# Mutations in a minibinder against a Streptomyces secreted protein

The target was a secreted protein from Streptomyces.

Target sequence: MALLTASGLFALAAPADAHAAAGCSGRKVRTLPFSTGTLHVYRQGRYVCAVTLAENPGRERTMSASVQARGHRPVARKGKRTHRIGTPLVYAGHRCVRVAGEVGGGSTSSGWILC

Starting minibinder sequence: NALAAIKALLKAQGKPDIQLKIGIKLFPDPKLKKALTKAHKKPTKSNYTELKEILEDAIKAAYNLPPPPNGDDGGDAELEALDILLFEVQRQLQ

All structures and binding outcomes here were predicted computationally, and none was measured in an experiment.

## 1. D83L

In the starting design, Asp83 on binder helix 5 lay against target Arg84 and formed a salt bridge with it. Replacing it with leucine was predicted to be damaging, and the mutant could not be placed reliably on the target. Leucine is similar in size but uncharged, so the loss of the carboxylate was the likely cause.

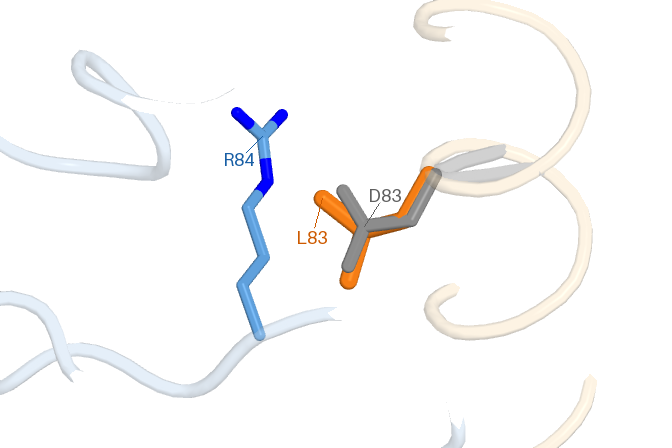
D83L beside target Arg84, with the old side chain in gray, the new one in orange and the target in blue. Dashes in these pictures mark polar contacts in a single prediction; the text counts only contacts that most of the models share.

## 2. D73A + F87L

Binder loop residue Asp73 made a backbone-to-backbone hydrogen bond with target Lys78 and a salt bridge with target Arg81. Phe87, on binder helix 5, rested against target His83. The pair of mutations was predicted to be damaging, leaving no dependable bound structure. The lost charge, the lost aromatic ring or both could have been responsible.

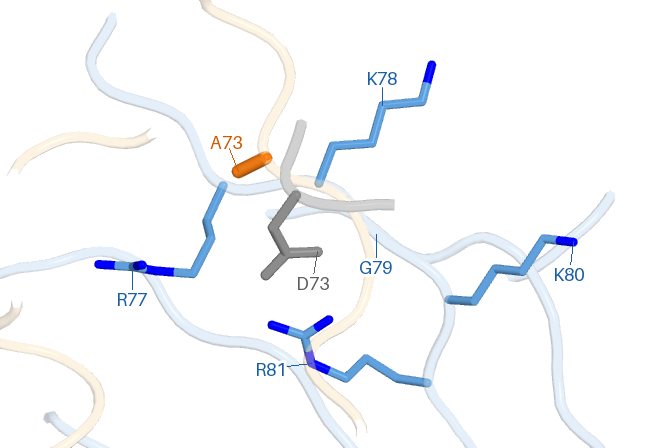
D73A with target residues Arg77 through Arg81.

## 3. D72E + D83T

The binder's loop residue Asp72 touched target Lys78, while its Asp83 paired with target Arg84. This combination was predicted to be damaging, and its position on the target was uncertain. D72E preserved a charge whereas D83T removed one, which made position 83 the likelier culprit, although the two effects were not separated.

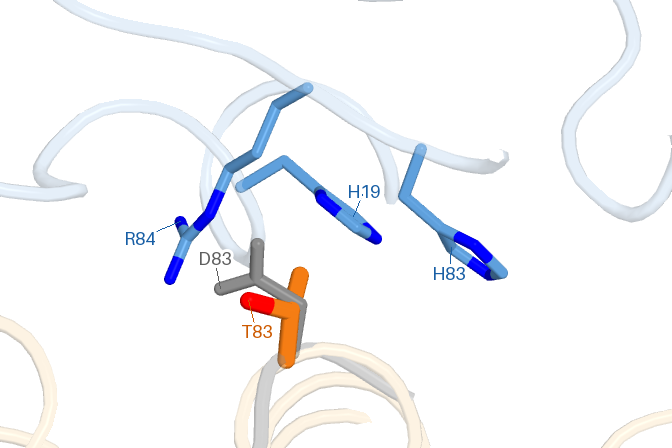
D83T with target His19, His83 and Arg84.

## 4. G71K + D76L

Both mutations fell in the binder loop before helix 5. Gly71 shared a backbone hydrogen bond with target Lys78, and Asp76 only grazed target Lys80 and Arg81. Predicted to be damaging, the mutant gave no convincing complex, so the starting design was kept. The loop may have needed glycine's flexibility to meet the target strand, though D76L could also have contributed.

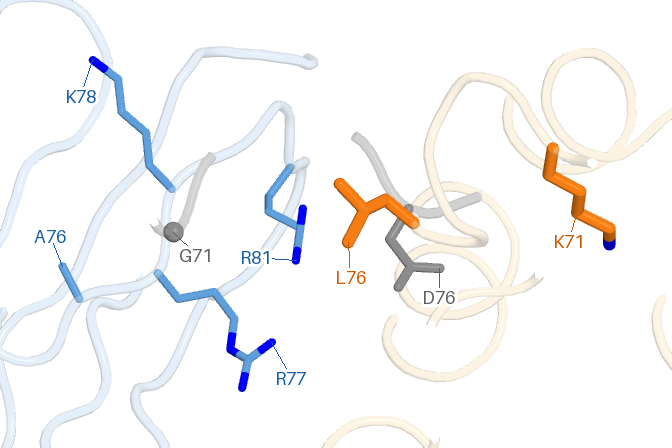
G71K + D76L with target Ala76, Arg77, Lys78 and Arg81.

## 5. L65K

Leu65, in the loop just after binder helix 4, made only glancing contact with target Arg77. Lysine here was predicted to be advantageous, and the mutant became the best design so far.

Lys65 itself still hardly touched the target, but binder Pro67 now lay against target Arg77 and Pro88. The benefit was therefore probably indirect, perhaps through a shift in how the loop sat.

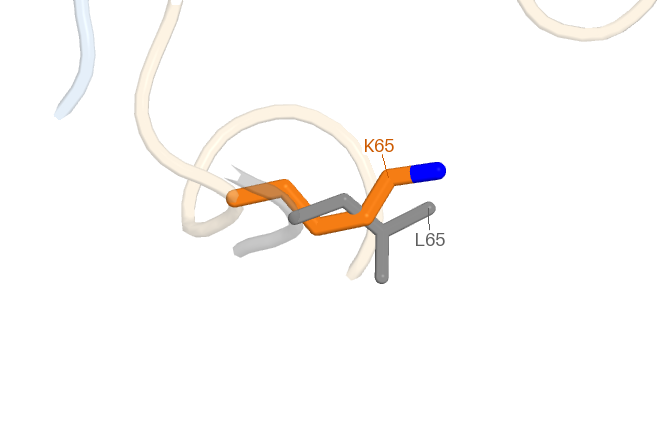
L65K, with no target residue near enough to be drawn.

## 6. E80R + Q90G

On binder helix 5, Glu80 touched target Arg81 and hydrogen-bonded to the backbone and side chain of target Thr82, but sat near the like charge of target Glu60. Binder Gln90 hydrogen-bonded to target His19 and the backbone of target Ala18. Together the mutations were predicted to be advantageous, and both were carried forward with L65K.

Binder Arg80 formed a salt bridge with target Glu60, despite lying against the positive target Lys80, and Gly90 made no lasting contact. Nearby, binder Leu10 shifted onto target Glu60, and binder Gln13 gained a hydrogen bond to the backbone of target Gly58. Turning repulsion at Glu60 into attraction plausibly helped, but neither mutation was tested alone.

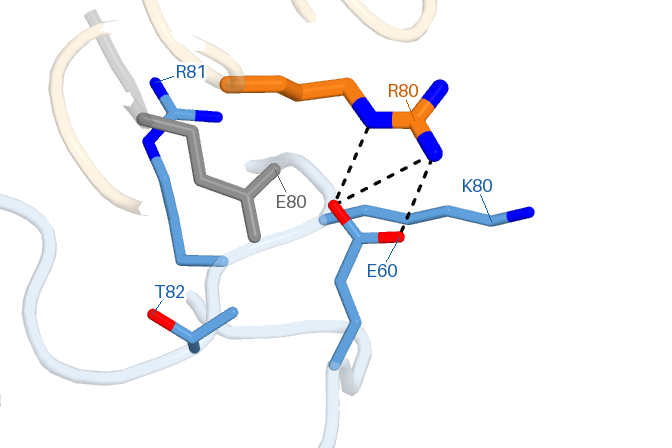
E80R with target Glu60, Lys80, Arg81 and Thr82.

## 7. Y63E + R80A

Tyr63, on binder helix 4, nestled against target Gly23, Arg77 and Gly86, and its backbone hydrogen-bonded to that arginine. Binder Arg80 supplied the bridge to target Glu60. Changing both was predicted to be severely damaging.

The binder adopted a different pose, with its Glu63 contacting target Arg81, Arg84, Ile85 and Gly86, and its Ala80 touching target Gly23. Losing the ring and the bridge together probably undermined the earlier arrangement, and the new contacts did not appear to compensate.

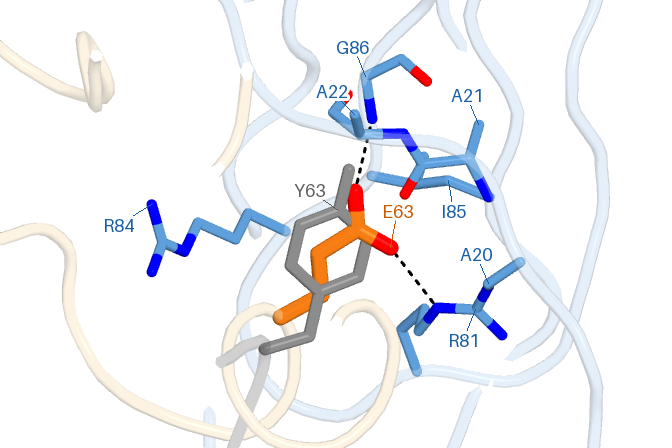
Y63E with target Ala22, Arg81, Arg84, Ile85 and Gly86.

## 8. G71N + D83Y

In the best design so far, binder Gly71 retained its bond to target Lys78. Binder Asp83 now lay against target Arg81 and Thr82, hydrogen-bonding to the Thr82 side chain and the backbones of target Thr82 and His83. The mutations were predicted to be highly damaging, and no reliable pose emerged. A bulky tyrosine probably fitted this polar site poorly, and asparagine may have constrained the loop.

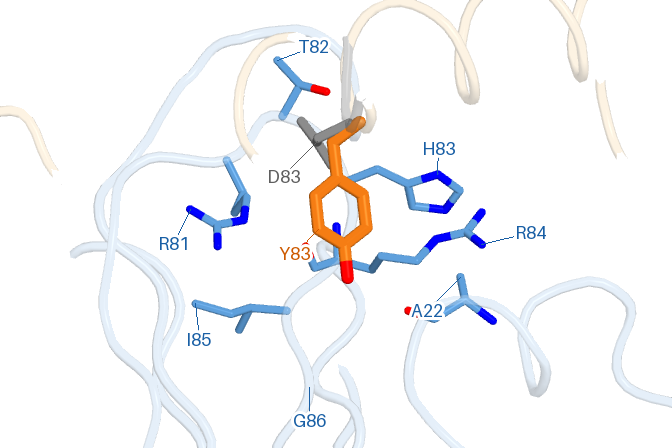
D83Y with target Ala22 and Arg81 through Gly86.

## 9. E56M + G71Q

Glu56, on binder helix 4, had no persistent target contact, while binder Gly71 paired with the backbone of target Lys78. The prediction was strongly damaging, with no trustworthy placement. Suspicion again fell on losing the glycine, although E56M might have affected the binder's own fold.

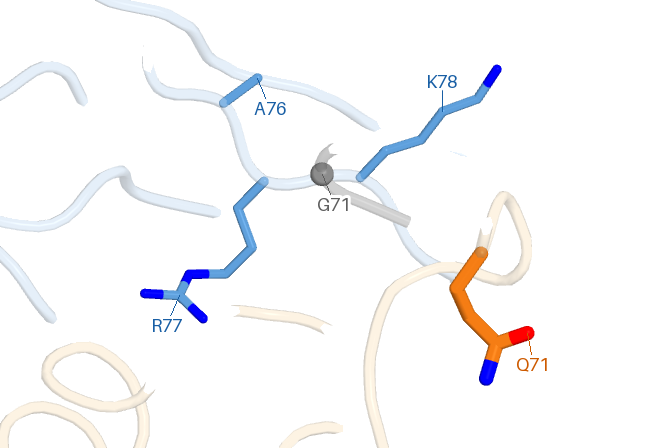
G71Q with target Ala76, Arg77 and Lys78.

## 10. L86P + F87I

On binder helix 5, Leu86 brushed target Ala22 and Arg84, and its neighbour Phe87 covered target Pro57, Gly58 and His83. This pair was predicted to be very damaging, and the binding geometry was left unresolved. Proline tends to break helices, and isoleucine lacks phenylalanine's flat face, so either could have disrupted this patch.

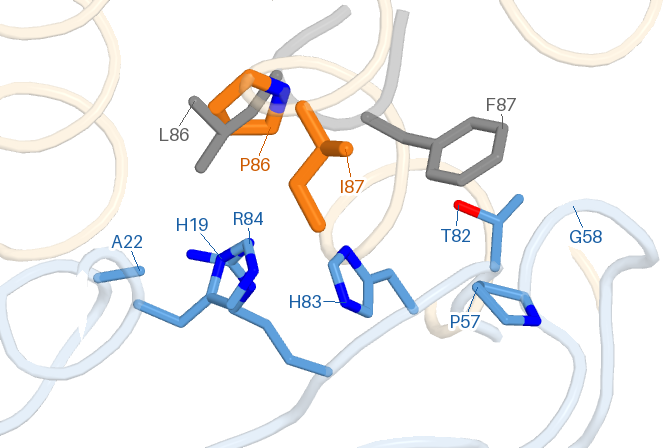
L86P + F87I with target Ala22, Pro57, Gly58, His83 and Arg84.

## 11. Q13S + G71E

Binder loop residues Gln13 and Gly71 hydrogen-bonded to the target backbone at Gly58 and Lys78, respectively. Their replacement was predicted to be damaging.

Neither new residue held a steady contact. Binder Asp73 also lost its bonds to target Lys78 and Arg81, while binder Asp76 took over the salt bridge. Binder Tyr63 traded its hydrogen bond with target Arg77 for one with target Gly86. These changes suggested that the loop had slipped from the target strand, consistent with a need for glycine at 71.

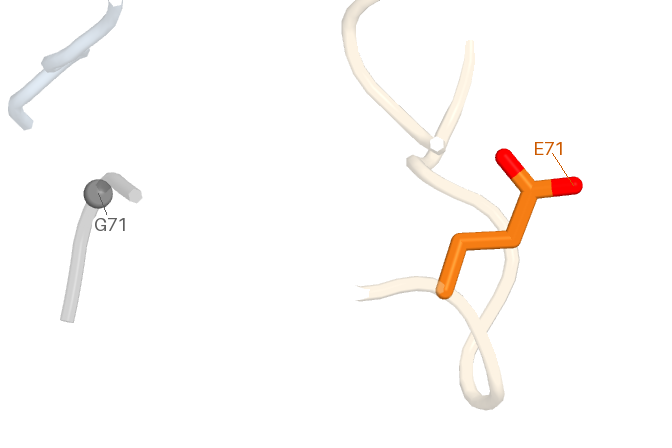
G71E, with no target residue within drawing distance.

## 12. I6M + K65G

Ile6, on binder helix 1, only skimmed target Glu60, as binder Lys65 did target Arg77. The double mutation was predicted to be severely damaging and yielded no credible complex. Such faint contacts did not explain so large an effect.

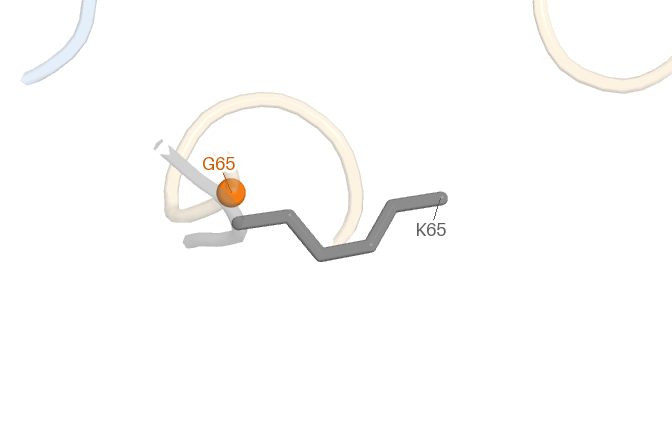
K65G, with no target residue close enough to show.

## 13. D83L + I84A

Binder Asp83 held its hydrogen bonds to target Thr82 and His83, while Ile84, next along helix 5, lightly touched target Glu60 and Thr82. The mutant was predicted to be strongly damaging, with no well-defined pose. Leucine's side chain cannot form those bonds, which fitted the earlier result for D83L alone. The contribution of I84A remained unknown.

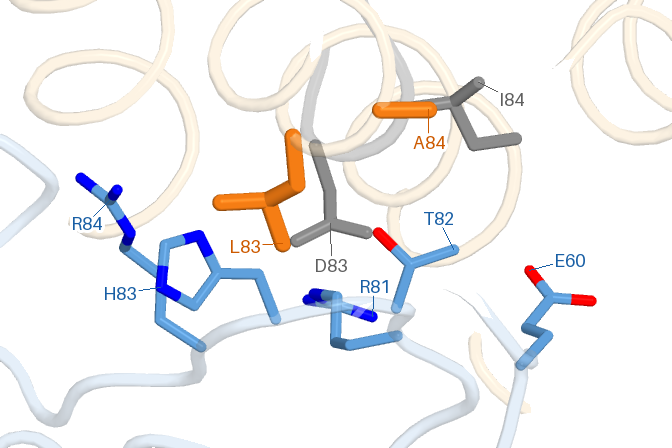
D83L + I84A with target Glu60 and Arg81 through Arg84.

## 14. L10R + R80E

Leu10, on binder helix 1, rested against target Glu60, the salt-bridge partner of binder Arg80. Placing arginine at 10 while restoring glutamate at 80 was predicted to be advantageous, making this the best design so far.

Binder Arg10 now bridged to target Glu60 and touched target Thr82. Binder Glu80 again met target Arg81 and hydrogen-bonded to target Thr82. In the loop, binder Asp72 regained contact with target Lys78, and binder Gly74 its backbone bond with target Lys80. The pair probably kept a positive partner for Glu60 while removing the repulsion at target Lys80.

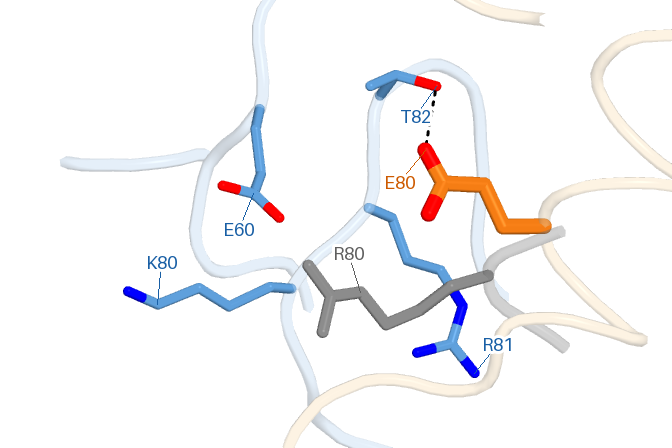
R80E with target Glu60, Lys80, Arg81 and Thr82.

## 15. D76E

Binder loop residue Asp76 had only marginal contact with target Lys80 and Arg81. Lengthening it by one methylene group was predicted to be damaging.

Binder Glu76 gained a salt bridge to target Arg77, but the binder's Asp72, Gly74 and Ile84 lost their contacts with target Lys78, Lys80 and His83, respectively. The new bridge may have pulled the loop out of position, costing more than it gave.

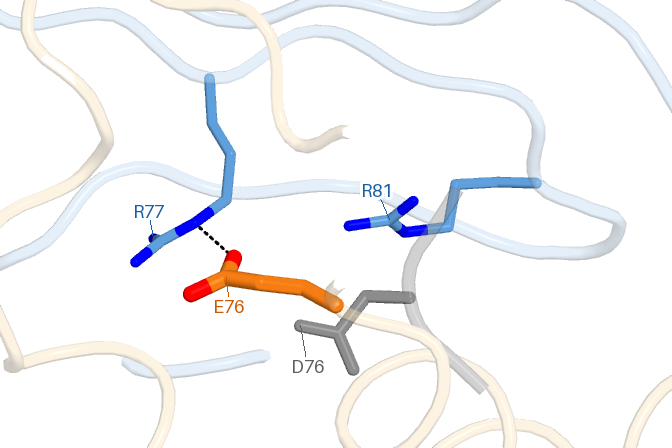
D76E with target Arg77 and Arg81.

## 16. F87T

Phe87, on binder helix 5, lay against target Pro57 and His83. Threonine in its place was predicted to be highly damaging, and the binder could no longer be positioned with confidence. This single mutation suggested that the site needed a large aromatic surface, in keeping with the double mutants that carried leucine or isoleucine there.

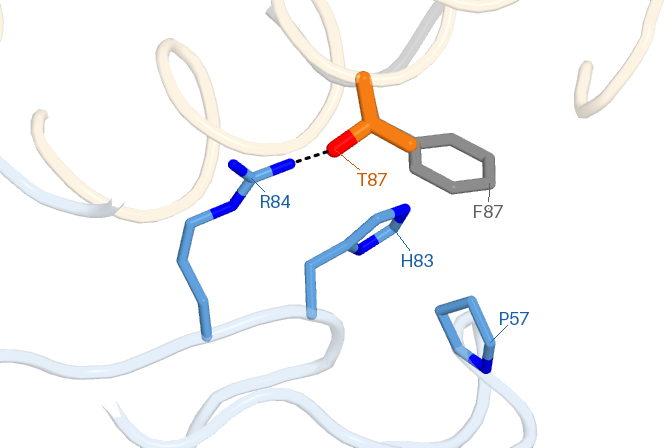
F87T with target Pro57, His83 and Arg84.

## The final design and what the target wants

The best design overall was mutant 14, which differed from the start by L10R + L65K + Q90G. Together these were predicted to be strongly advantageous, and the interface was modelled with confidence.

Final sequence: NALAAIKALRKAQGKPDIQLKIGIKLFPDPKLKKALTKAHKKPTKSNYTELKEILEDAIKAAYNKPPPPNGDDGGDAELEALDILLFEVGRQLQ

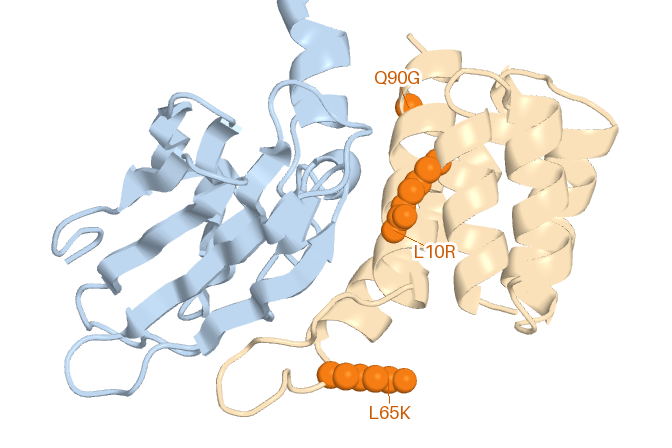
The final complex, with the target in pale blue, the binder in pale orange and side chains that differ from the start as orange spheres.

On binder helix 5, the predictions favored aspartate at 83, facing target Thr82 to Arg84, and phenylalanine at 87, against target Pro57 and His83. They also favored a positive partner for target Glu60, best supplied by binder Arg10 alongside Glu80.

In the binder loop, they favored backbone pairing of Gly71, Asp73 and Gly74 with target Lys78 and Lys80, an acid at 73 for target Arg81, lysine at 65 and the shorter aspartate at 76. Keeping binder Tyr63 against target Gly86 also appeared useful, though positions 63, 71 and 73 were only ever changed alongside another.

The predictions argued against removing the carboxylate at 83 or the ring at 87, adding a side chain at 71 and, more tentatively, putting proline in helix 5. They also disfavored new salt bridges that came at the expense of the loop's backbone hydrogen bonds.